Side-chain requirements for a nanobody against a mycothiol-dependent enzyme

A surface that mixes tryptophans and aliphatic side chains with charges of both signs poses a double problem: a binder must cover the nonpolar groups without stranding the polar ones away from water or a partner. The site considered here is such a surface, formed by helices and loops of a maleylpyruvate isomerase family mycothiol-dependent enzyme from Actinomycetota.

Target sequence: MSNLSHVEYIDSFTADAAAIRDVFANAGPELPVPATPEWDLGRLVKHIGTVFVWGSGVVEQRPERVDPRSLDIGLPQERDDYGDWLVQKAGEAAAVMAEADPTDNCWSWGADSHALFWSRRLAHEISVHRWDVQSAVGSPEPINAALACDGLDEILENLAFRPDTDIRGVGERLHLHATDCEGEWLITVGVEGVEFKHEHDKGDVAARATASDLLLLILGRVVPSSIEIFGDVDQIDKWQERLKF

Starting nanobody: QVQLQESGGGLVQAGGSLRLSCAASGHTDLLGAMGWFRQAPGKEREFVGAIGLLRGITSYADSVKDRFTISRDNAKNTVYLEMNNLKPEDTAVYYCAASLIDDGFYFPEGIYLYWGQGTQVTVSS

Predicted starting complex, target first:
């Protein structure tokens, strides 16, 4: 259930690529990125650009699955060029997405089997990493509230679509309440997997924060002590572990 | 351009332990995640666990949580699956798989582009 349009996703991931390039230009490829401790900035940028090439290839080859051997990421020889390369790959992805009807059948790994899946997925992939990168050099800009609410929807839609992930429980409930958009999520983990509803309910534990902080909480970037938690606060760590991938 | 090779499978008694290895070769620095899947006779292939290469975060299917552990050796481009307290229902072909992405929320089978040939694990009662 996309909260943004195809064009809005394209504009978002294009802007975030430029924002990451701006940090890269000043800090260089060896900058440590605490949110991605296994990788420096150069390696993270290489990863993001590779994901853009993959998503572009999937949409171009729709409805067929992409052959990974057909992907040429065009990586520059010098790591110092990775920032400009990222912007180039985002621009190429934007062009591919703009030519596609978002309702065309398109392979995906998630709940939405249309080309819209990929503009949405790319926007969310890079928005979190834009936050990671800015966080490494100072004060990150929040993720836009509408985009962050959409990011929570995307995660939960895909978790609910995939009952084969073996995420099981006995009816444990987590409530998320966004303070800066109309987002509310009641998440239940039962014997058949993950379900969610847009309902106001306390659950066993509830978190209240901006949509950006709620998304980042679920993704393990924001610690529970930095936001309002209601109910059994010790349960939030279990929820992060259960949902954190 | 990425090849995955599993090893360490075999026959083990119930309650025993086994360690699987997956060695990655080729353009391994493109990878964002590595994981383990298994397929028992007559069943669909199922997720066992994965490690995100971006943050080092592991995720496990509930059926193996607390019994299986994934770790890696970056110097050897190798991921391990330590399996403890094995049960007959763990009998399956175990596959190593790798993905270009690591989103950190779960590792659906469809994101894995590279697959190993599989290694048989048999747990006798």
């Amino acid at each position: 259930m996309s909260n943004l349009s195809h064009v809005e996703y394209i504009d978002s991931f294009t802007a975030d690529a430029a924002a990451i390039r701006d940090v890269f230009a000043n800090a260089g490829p060896e900058l440590p990125v605490p949110a991605t401790p296994e990788w420096d900035l150069g390696r993270l940028v290489k990863h993001i650009g590779t994901v853009f090439v993959w998503g572009s290839g999937v949409v171009e080859q729709r409805p067929e699955r992409v052959d990974p051997r057909s992907l040429d990421i065009g990586l520059p020889q010098e790591r110092d060029d990775y920032g400009d390369w990222l912007v180039q790959k985002a621009g190429e992805a934007a062009a591919v997405m703009a030519e596609a009807d978002p309702t065309d059948n398109c392979w995906s790994w998630g709940a939405d089997s249309h080309a819209l899946f990929w503009s949405r997925r790319l926007a969310h992939e890079i928005s979190v990493h834009r936050w990671d990168v800015q966080s490494a050099v100072g004060s990150p800009e929040p993720i836009n509230a509408a985009l962050a609410c959409d990011g929570l929807d995307e995660i939960l839609e895909n978790l609910a679509f995939r009952p084969d992930t073996d995420i099981r429980g006995v009816g444990e409930r987590l409530h998320l309440h966004a303070t800066d958009c109309e987002g509310e999520w009641l998440i239940t983990v039962g014997v058949e997997g993950v379900e969610f509803k847009h309902e106001h309910d306390k659950g066993d534990v509830a978190a209240r924060a901006t949509a950006s902080d709620l998304l980042l909480l679920i993704l393990g970037r924001v610690v529970p002590s930095s936001i309002e938690i209601f109910g059994d606060v010790d349960q939030i760590d279990k929820w992060q572990e259960r949902l954190k991938f | 351009q990425v090849q995955l090779q599993e090893s360490g499978g075999g026959l083990v008694q119930a309650g025993g332990s086994l360690r699987l290895s997956c060695a990655a070769s080729g353009h391994t620095d493109l990878l964002g995640a590595m994981g383990w899947f298994r397929q028992a006779p007559g069943k669909e292939r199922e997720f066992v666990g994965a490690i995100g290469l971006l943050r080092g975060i592991t995720s496990y299917a509930d059926s193996v949580k607390d019994r299986f552990t994934i770790s890696r050796d970056n110097a050897k481009n190798t991921v391990y699956l330590e399996m403890n307290n094995l049960k007959p229902e763990d009998t399956a072909v175990y596959y190593c798989a790798a993905s270009l992405i690591d989103d950190g929320f779960y590792f659906p089978e469809g994101i894995y582009l590279y697959w190993g040939q599989g290694t048989q694990v048999t747990v006798s009662s």

All structures are computed, and every statement about binding is a prediction from the modelled interface rather than a measurement. Numbering is sequential along each chain and follows no antibody scheme. Replacements are made in the binder, and each variant is compared with the parent sequence, the best design up to that point.

L100Y replaces a CDR3 leucine that rests against target Thr50 and Trp54 and hydrogen-bonds through its backbone to His47. With L100Y in place, the binder is predicted to underperform the parent sequence by a wide margin. No reliable pose emerges; the phenol ring may fit this helical face poorly.

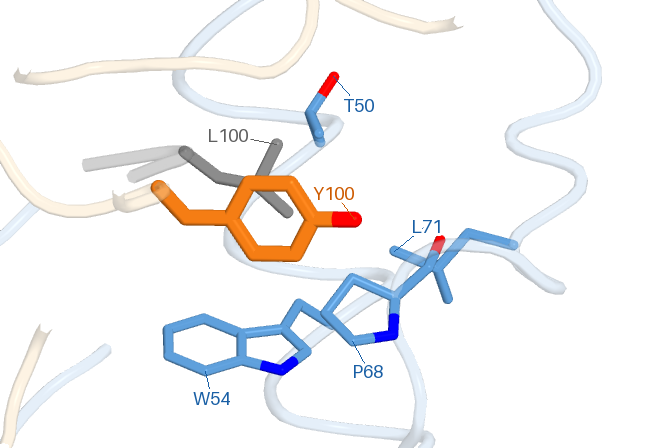
L100Y, with the old side chain gray, the new one orange, and target Thr50, Trp54, Pro68 and Leu71 blue. Only one of the repeated predictions is pictured each time, with dashes for its possible hydrogen bonds; the discussion ignores those that don't recur across predictions.

G110H adds a side chain to a CDR3 glycine whose backbone hydrogen-bonds to target Arg65. For this variant, the computed association is strongly disfavored relative to the parent sequence. Its placement is uncertain, but the loop may need glycine's small size or conformational freedom.

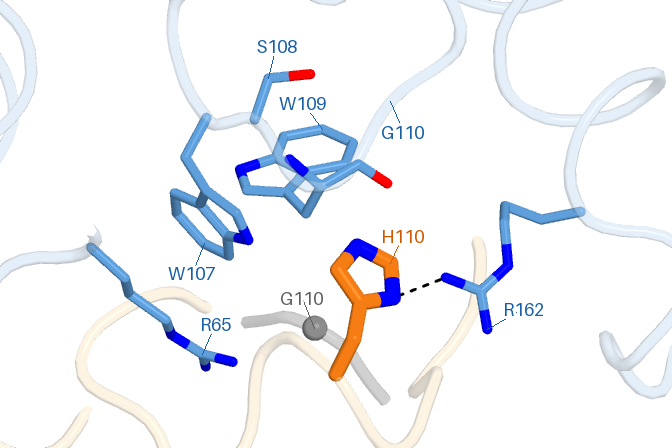
G110H beside target Arg65, Trp107, Trp109 and Arg162.

D103I/F105D alters two CDR3 residues: Asp103, which pairs with target Arg121 near Glu125, and Phe105, which contacts target Ile155 and Phe245. So edited, the binder is expected to bind far less strongly. The complex cannot be modelled confidently. A carboxylate on a nonpolar patch is a plausible cause, although the replacements are not separated.

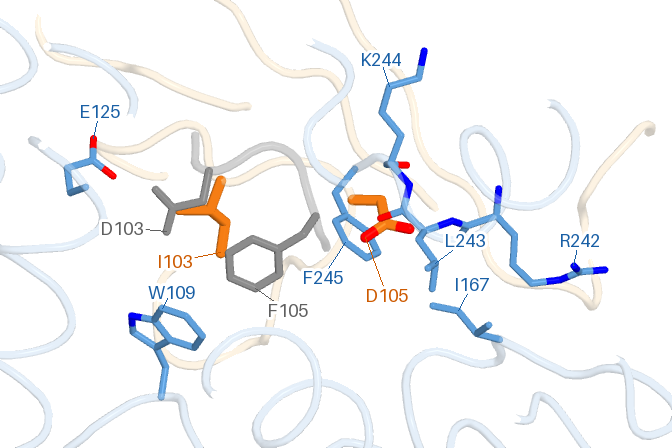
D103I/F105D laid onto the earlier design's pose, with target Trp109, Glu125, Ile167 and Phe245.

D103R reverses the charge of that same partner of target Arg121. The replacement leaves predicted binding about the same, and the parent sequence stays. The new arginine sits near the like-charged Arg121, so the original salt bridge seems dispensable, perhaps because repulsion from target Glu125 offsets it.

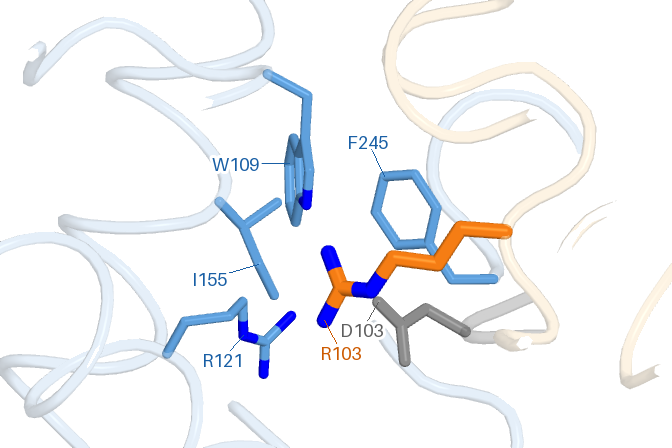
D103R, with the old binder laid onto the new pose, beside target Trp109, Arg121, Ile155 and Phe245.

G110S puts a small polar residue in place of the glycine bonded to target Arg65. By the model's reckoning, this variant is a weaker binder than the parent sequence. Serine keeps that bond and adds one to target Arg162; among other shifts, binder Ile101 leaves target Val51. As with histidine, a side chain here may distort the loop.

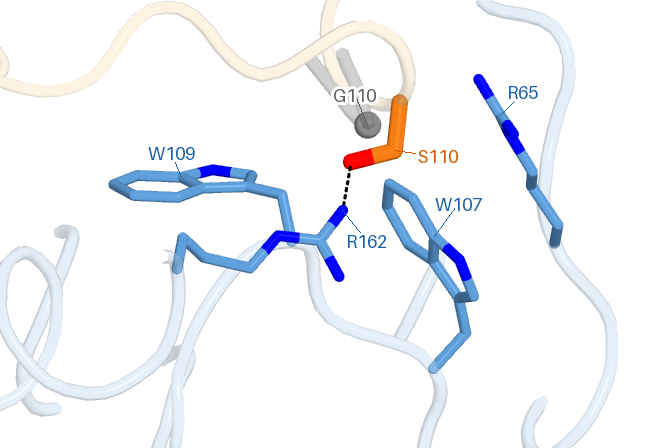
G110S with target Arg65, Trp107, Trp109 and Arg162.

I111L moves a methyl branch in a CDR3 residue lying against target Trp109. With leucine in place, the binder is predicted to fall far short of the parent sequence. There is no dependable pose to explain this, though it suggests that shape matters here beyond hydrophobicity.

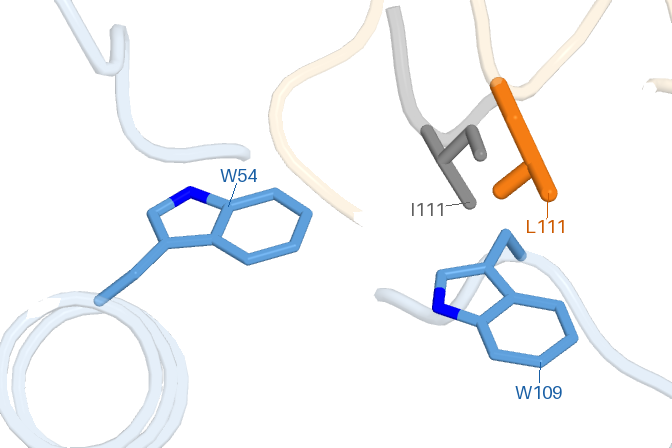
I111L near target Trp54 and Trp109.

D29Y removes a CDR1 aspartate that forms a salt bridge with target Lys46 and a backbone hydrogen bond to Arg43. For the binder carrying it, modelled association is heavily disfavored. The new contacts are uncertain, leaving both lost charge and added bulk as possible causes.

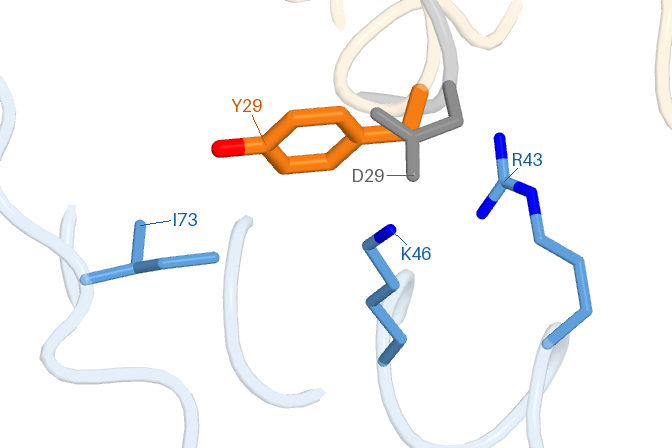
D29Y beside target Arg43, Lys46 and Ile73.

D29W/I101M changes the same aspartate together with CDR3 Ile101, which nestles among target Val51, Trp54 and Trp109. Edited this way, the binder is expected to bind much less strongly, and it finds no reliable pose. An aromatic residue at position 29 may again be at fault, while methionine's share is unknown.

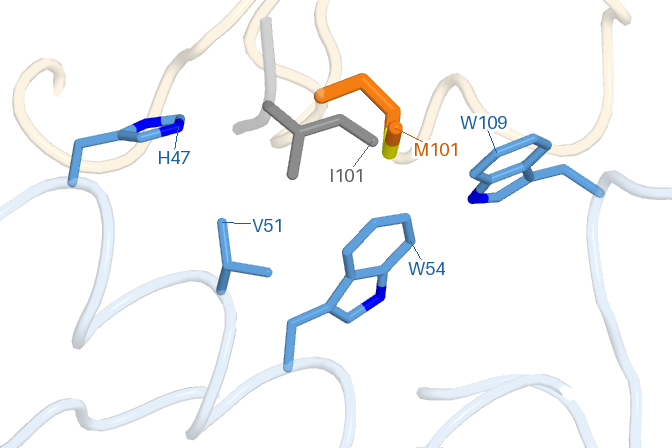
I101M among target His47, Val51, Trp54 and Trp109.

L30I/L53F replaces CDR1 Leu30, which only grazes target Arg43, Lys46, Thr50 and Ile73, and CDR2 Leu53, whose backbone bonds to target Trp39. The pair makes the nanobody bind better in the model, and this variant becomes the parent sequence. Ile30 settles against target Thr50, and Phe53 trades the hydrogen bond for packing against Trp39. Closer nonpolar contact is a likely reason, though neither replacement is tested alone.

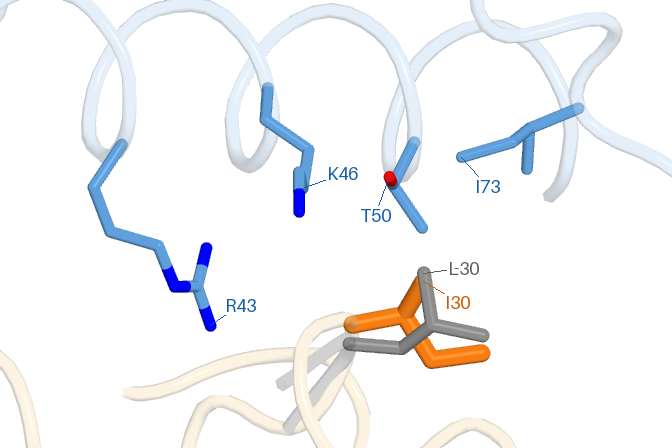
L30I with target Arg43, Lys46, Thr50 and Ile73.

L100Y is now made in this new background, where the leucine still contacts target His47, Thr50 and Trp54. The model judges the variant a much weaker binder than the parent sequence. Tyrosine keeps those contacts, while binder Ile30 loses target Thr50 and other contacts form elsewhere. The ring may shift the binder, but the contacts hardly explain so large a loss.

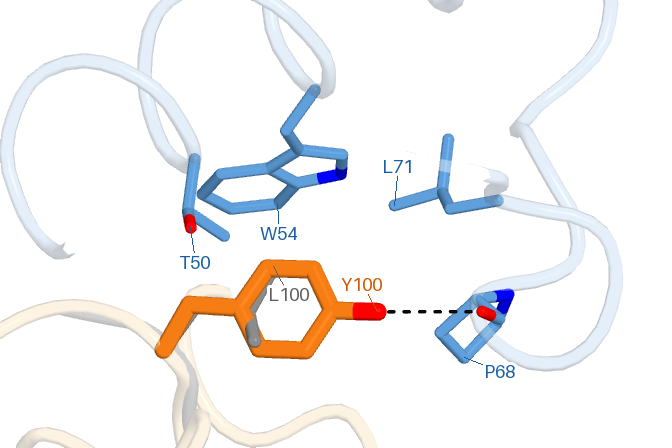
L100Y beside target Thr50, Trp54, Pro68 and Leu71.

D102E/Y114S lengthens CDR3 Asp102, which just brushes target His47, and shortens Tyr114, which leans on target Pro68. With both in place, the binder is predicted to perform far below the parent sequence. Glu102 remains marginal, and Ser114 scarcely reaches target Arg69. Losing the ring against proline may be costly, although the glutamate could also contribute.

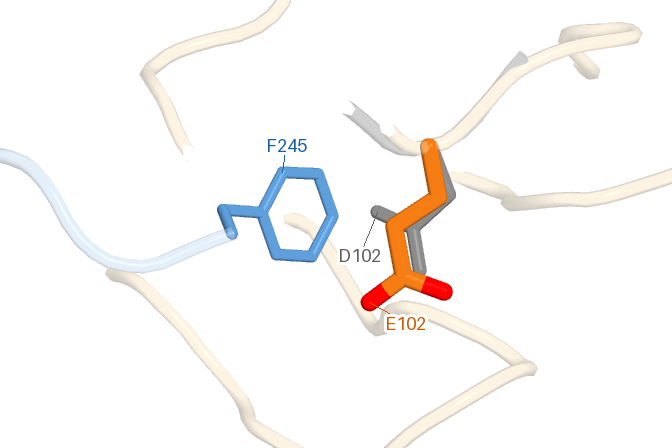
D102E near target Phe245.

P108L replaces a CDR3 proline that lies against target Arg162. For this variant, predicted association is strongly favored, and it becomes the parent sequence. Leucine keeps Arg162 and also reaches target Trp109, while binder Phe107 gains target Ile167 and the binder's Thr58 backbone bonds to target Lys244. The longer side chain probably covers the indole, and a freer backbone may let the loop settle.

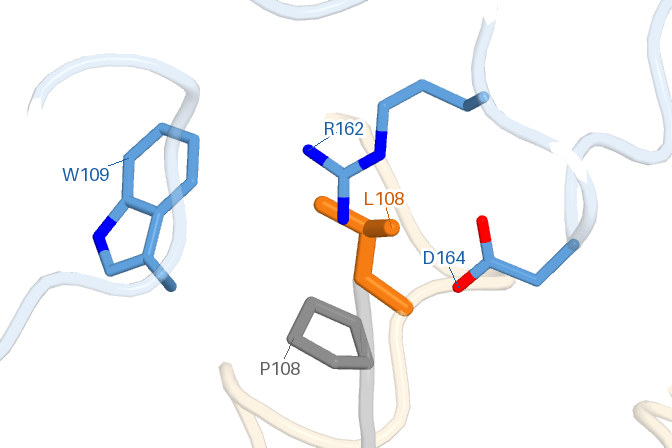
P108L with target Trp109, Arg162 and Asp164.

L54W/R55N alters CDR2, where Leu54 contacts target Thr36, Trp39 and His47, and Arg55 bonds to the backbone of target Leu219, Gly220 and Phe245. With these replacements, the binder is expected to hold the target far less strongly. The new tryptophan keeps Thr36 and Trp39 and gains a backbone bond to target Glu38, but asparagine merely touches target Pro37. Loss of the arginine's hydrogen bonds is a plausible cause, inseparable here from the added bulk.

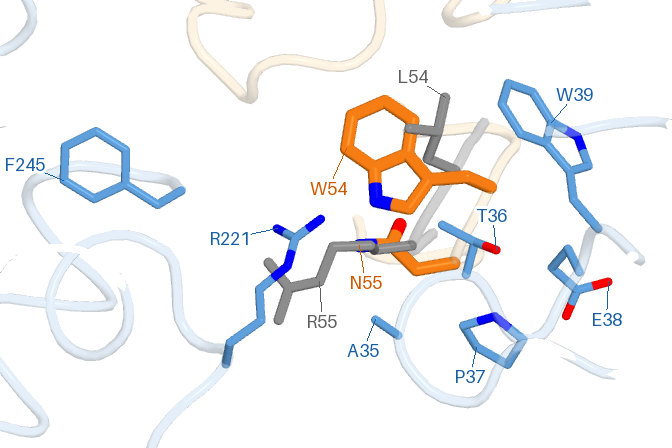
L54W/R55N among target Thr36, Pro37, Glu38, Trp39, Arg221 and Phe245.

F53G removes the ring resting on target Trp39. It makes the nanobody bind about as well in the model, and is not carried forward. Glycine restores the backbone bond to Trp39, which may compensate for the lost packing. The ring thus appears inessential, hinting that Ile30 contributes to the earlier gain.

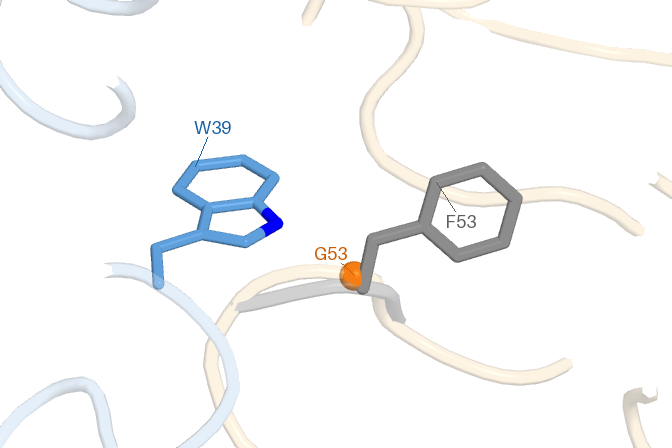
F53G beside target Trp39.

D29G/L54G strips away the aspartate paired with target Lys46 and the leucine against target Thr36, Trp39 and His47. By the model's reckoning, the variant is about as good as the parent sequence, which is retained. Gly29 bonds through its backbone to target Arg43 and Lys46, and Gly54 to the backbone of target Glu38. Unless the replacements offset each other, bulk explains the earlier losses at position 29 better than charge does.

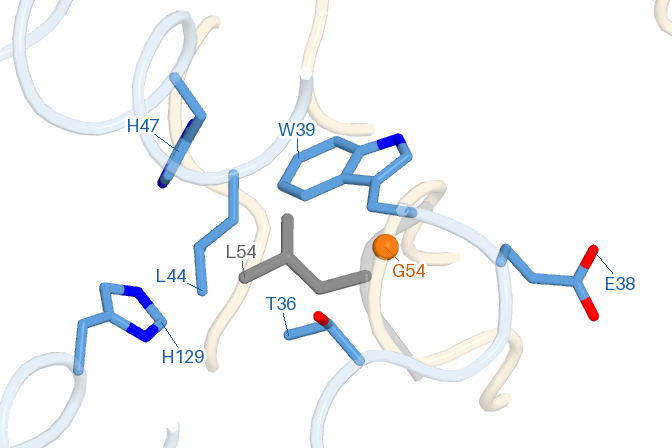
L54G with target Thr36, Glu38, Trp39, His47 and His129.

D102S neutralizes the aspartate at the fringe of target His47. With serine in place, the binder is predicted to roughly match the parent sequence, which again stays. Serine only skims target Trp39 and His47, and binder Asp103 loses its salt bridge to target Arg121, further suggesting that this pair contributes little.

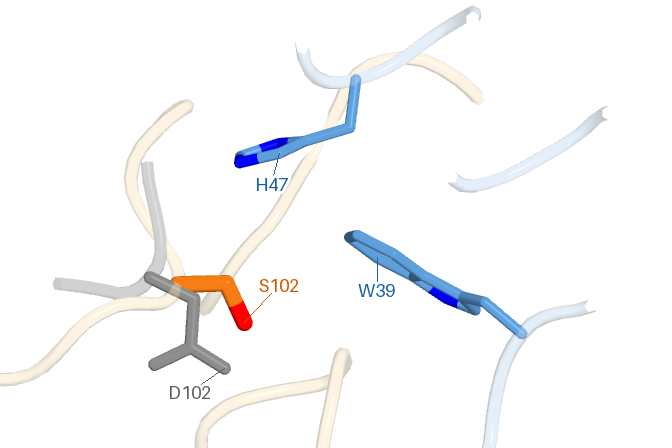
D102S near target Trp39 and His47.

The best design overall carries L30I/L53F/P108L. Its interface is modelled with confidence, and it is predicted to bind far better than the starting nanobody.

Final sequence: QVQLQESGGGLVQAGGSLRLSCAASGHTDILGAMGWFRQAPGKEREFVGAIGFLRGITSYADSVKDRFTISRDNAKNTVYLEMNNLKPEDTAVYYCAASLIDDGFYFLEGIYLYWGQGTQVTVSS

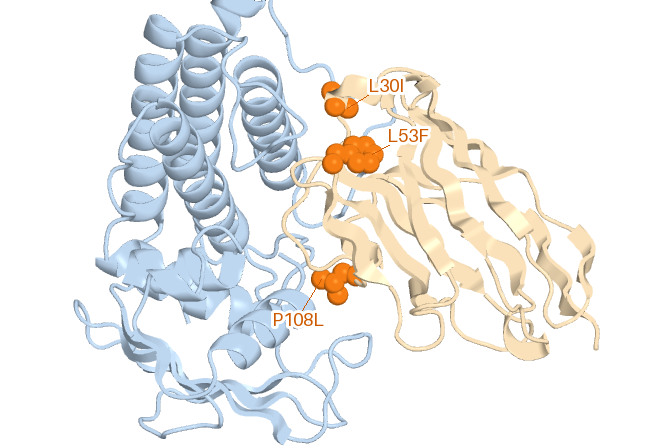
The final complex, with the target pale blue, the binder pale orange, and side chains that differ from the start as orange spheres.

The predictions favor a binder whose CDR3 lays closely fitted nonpolar side chains over target Trp54 and Trp109. Binder Leu100, Ile101, Ile111 and Leu113 form this surface with Leu108, the only replacement shown to help on its own. Binder Phe105 and Phe107 extend it toward target Ile155, Leu159 and Ile167, and glycine is preferred at binder position 110. Outside CDR3, the favored design has Ile30 against target Thr50 and Arg55 reaching the target backbone, although the evidence for both comes from paired replacements.

The salt bridges of binder Asp29 and Asp103 appear less important, and the model tolerates glycine at 53, serine at 102, and glycines at 29 and 54 together. It disfavors tyrosine at 29 or 100, histidine or serine at 110, and leucine at 111. Paired replacements also caution against a charge at 105, tryptophan at 29 or 54, and shortening Arg55 or Tyr114. Overall, the predictions favor nonpolar fit around the target's tryptophans over added bulk or charge pairing.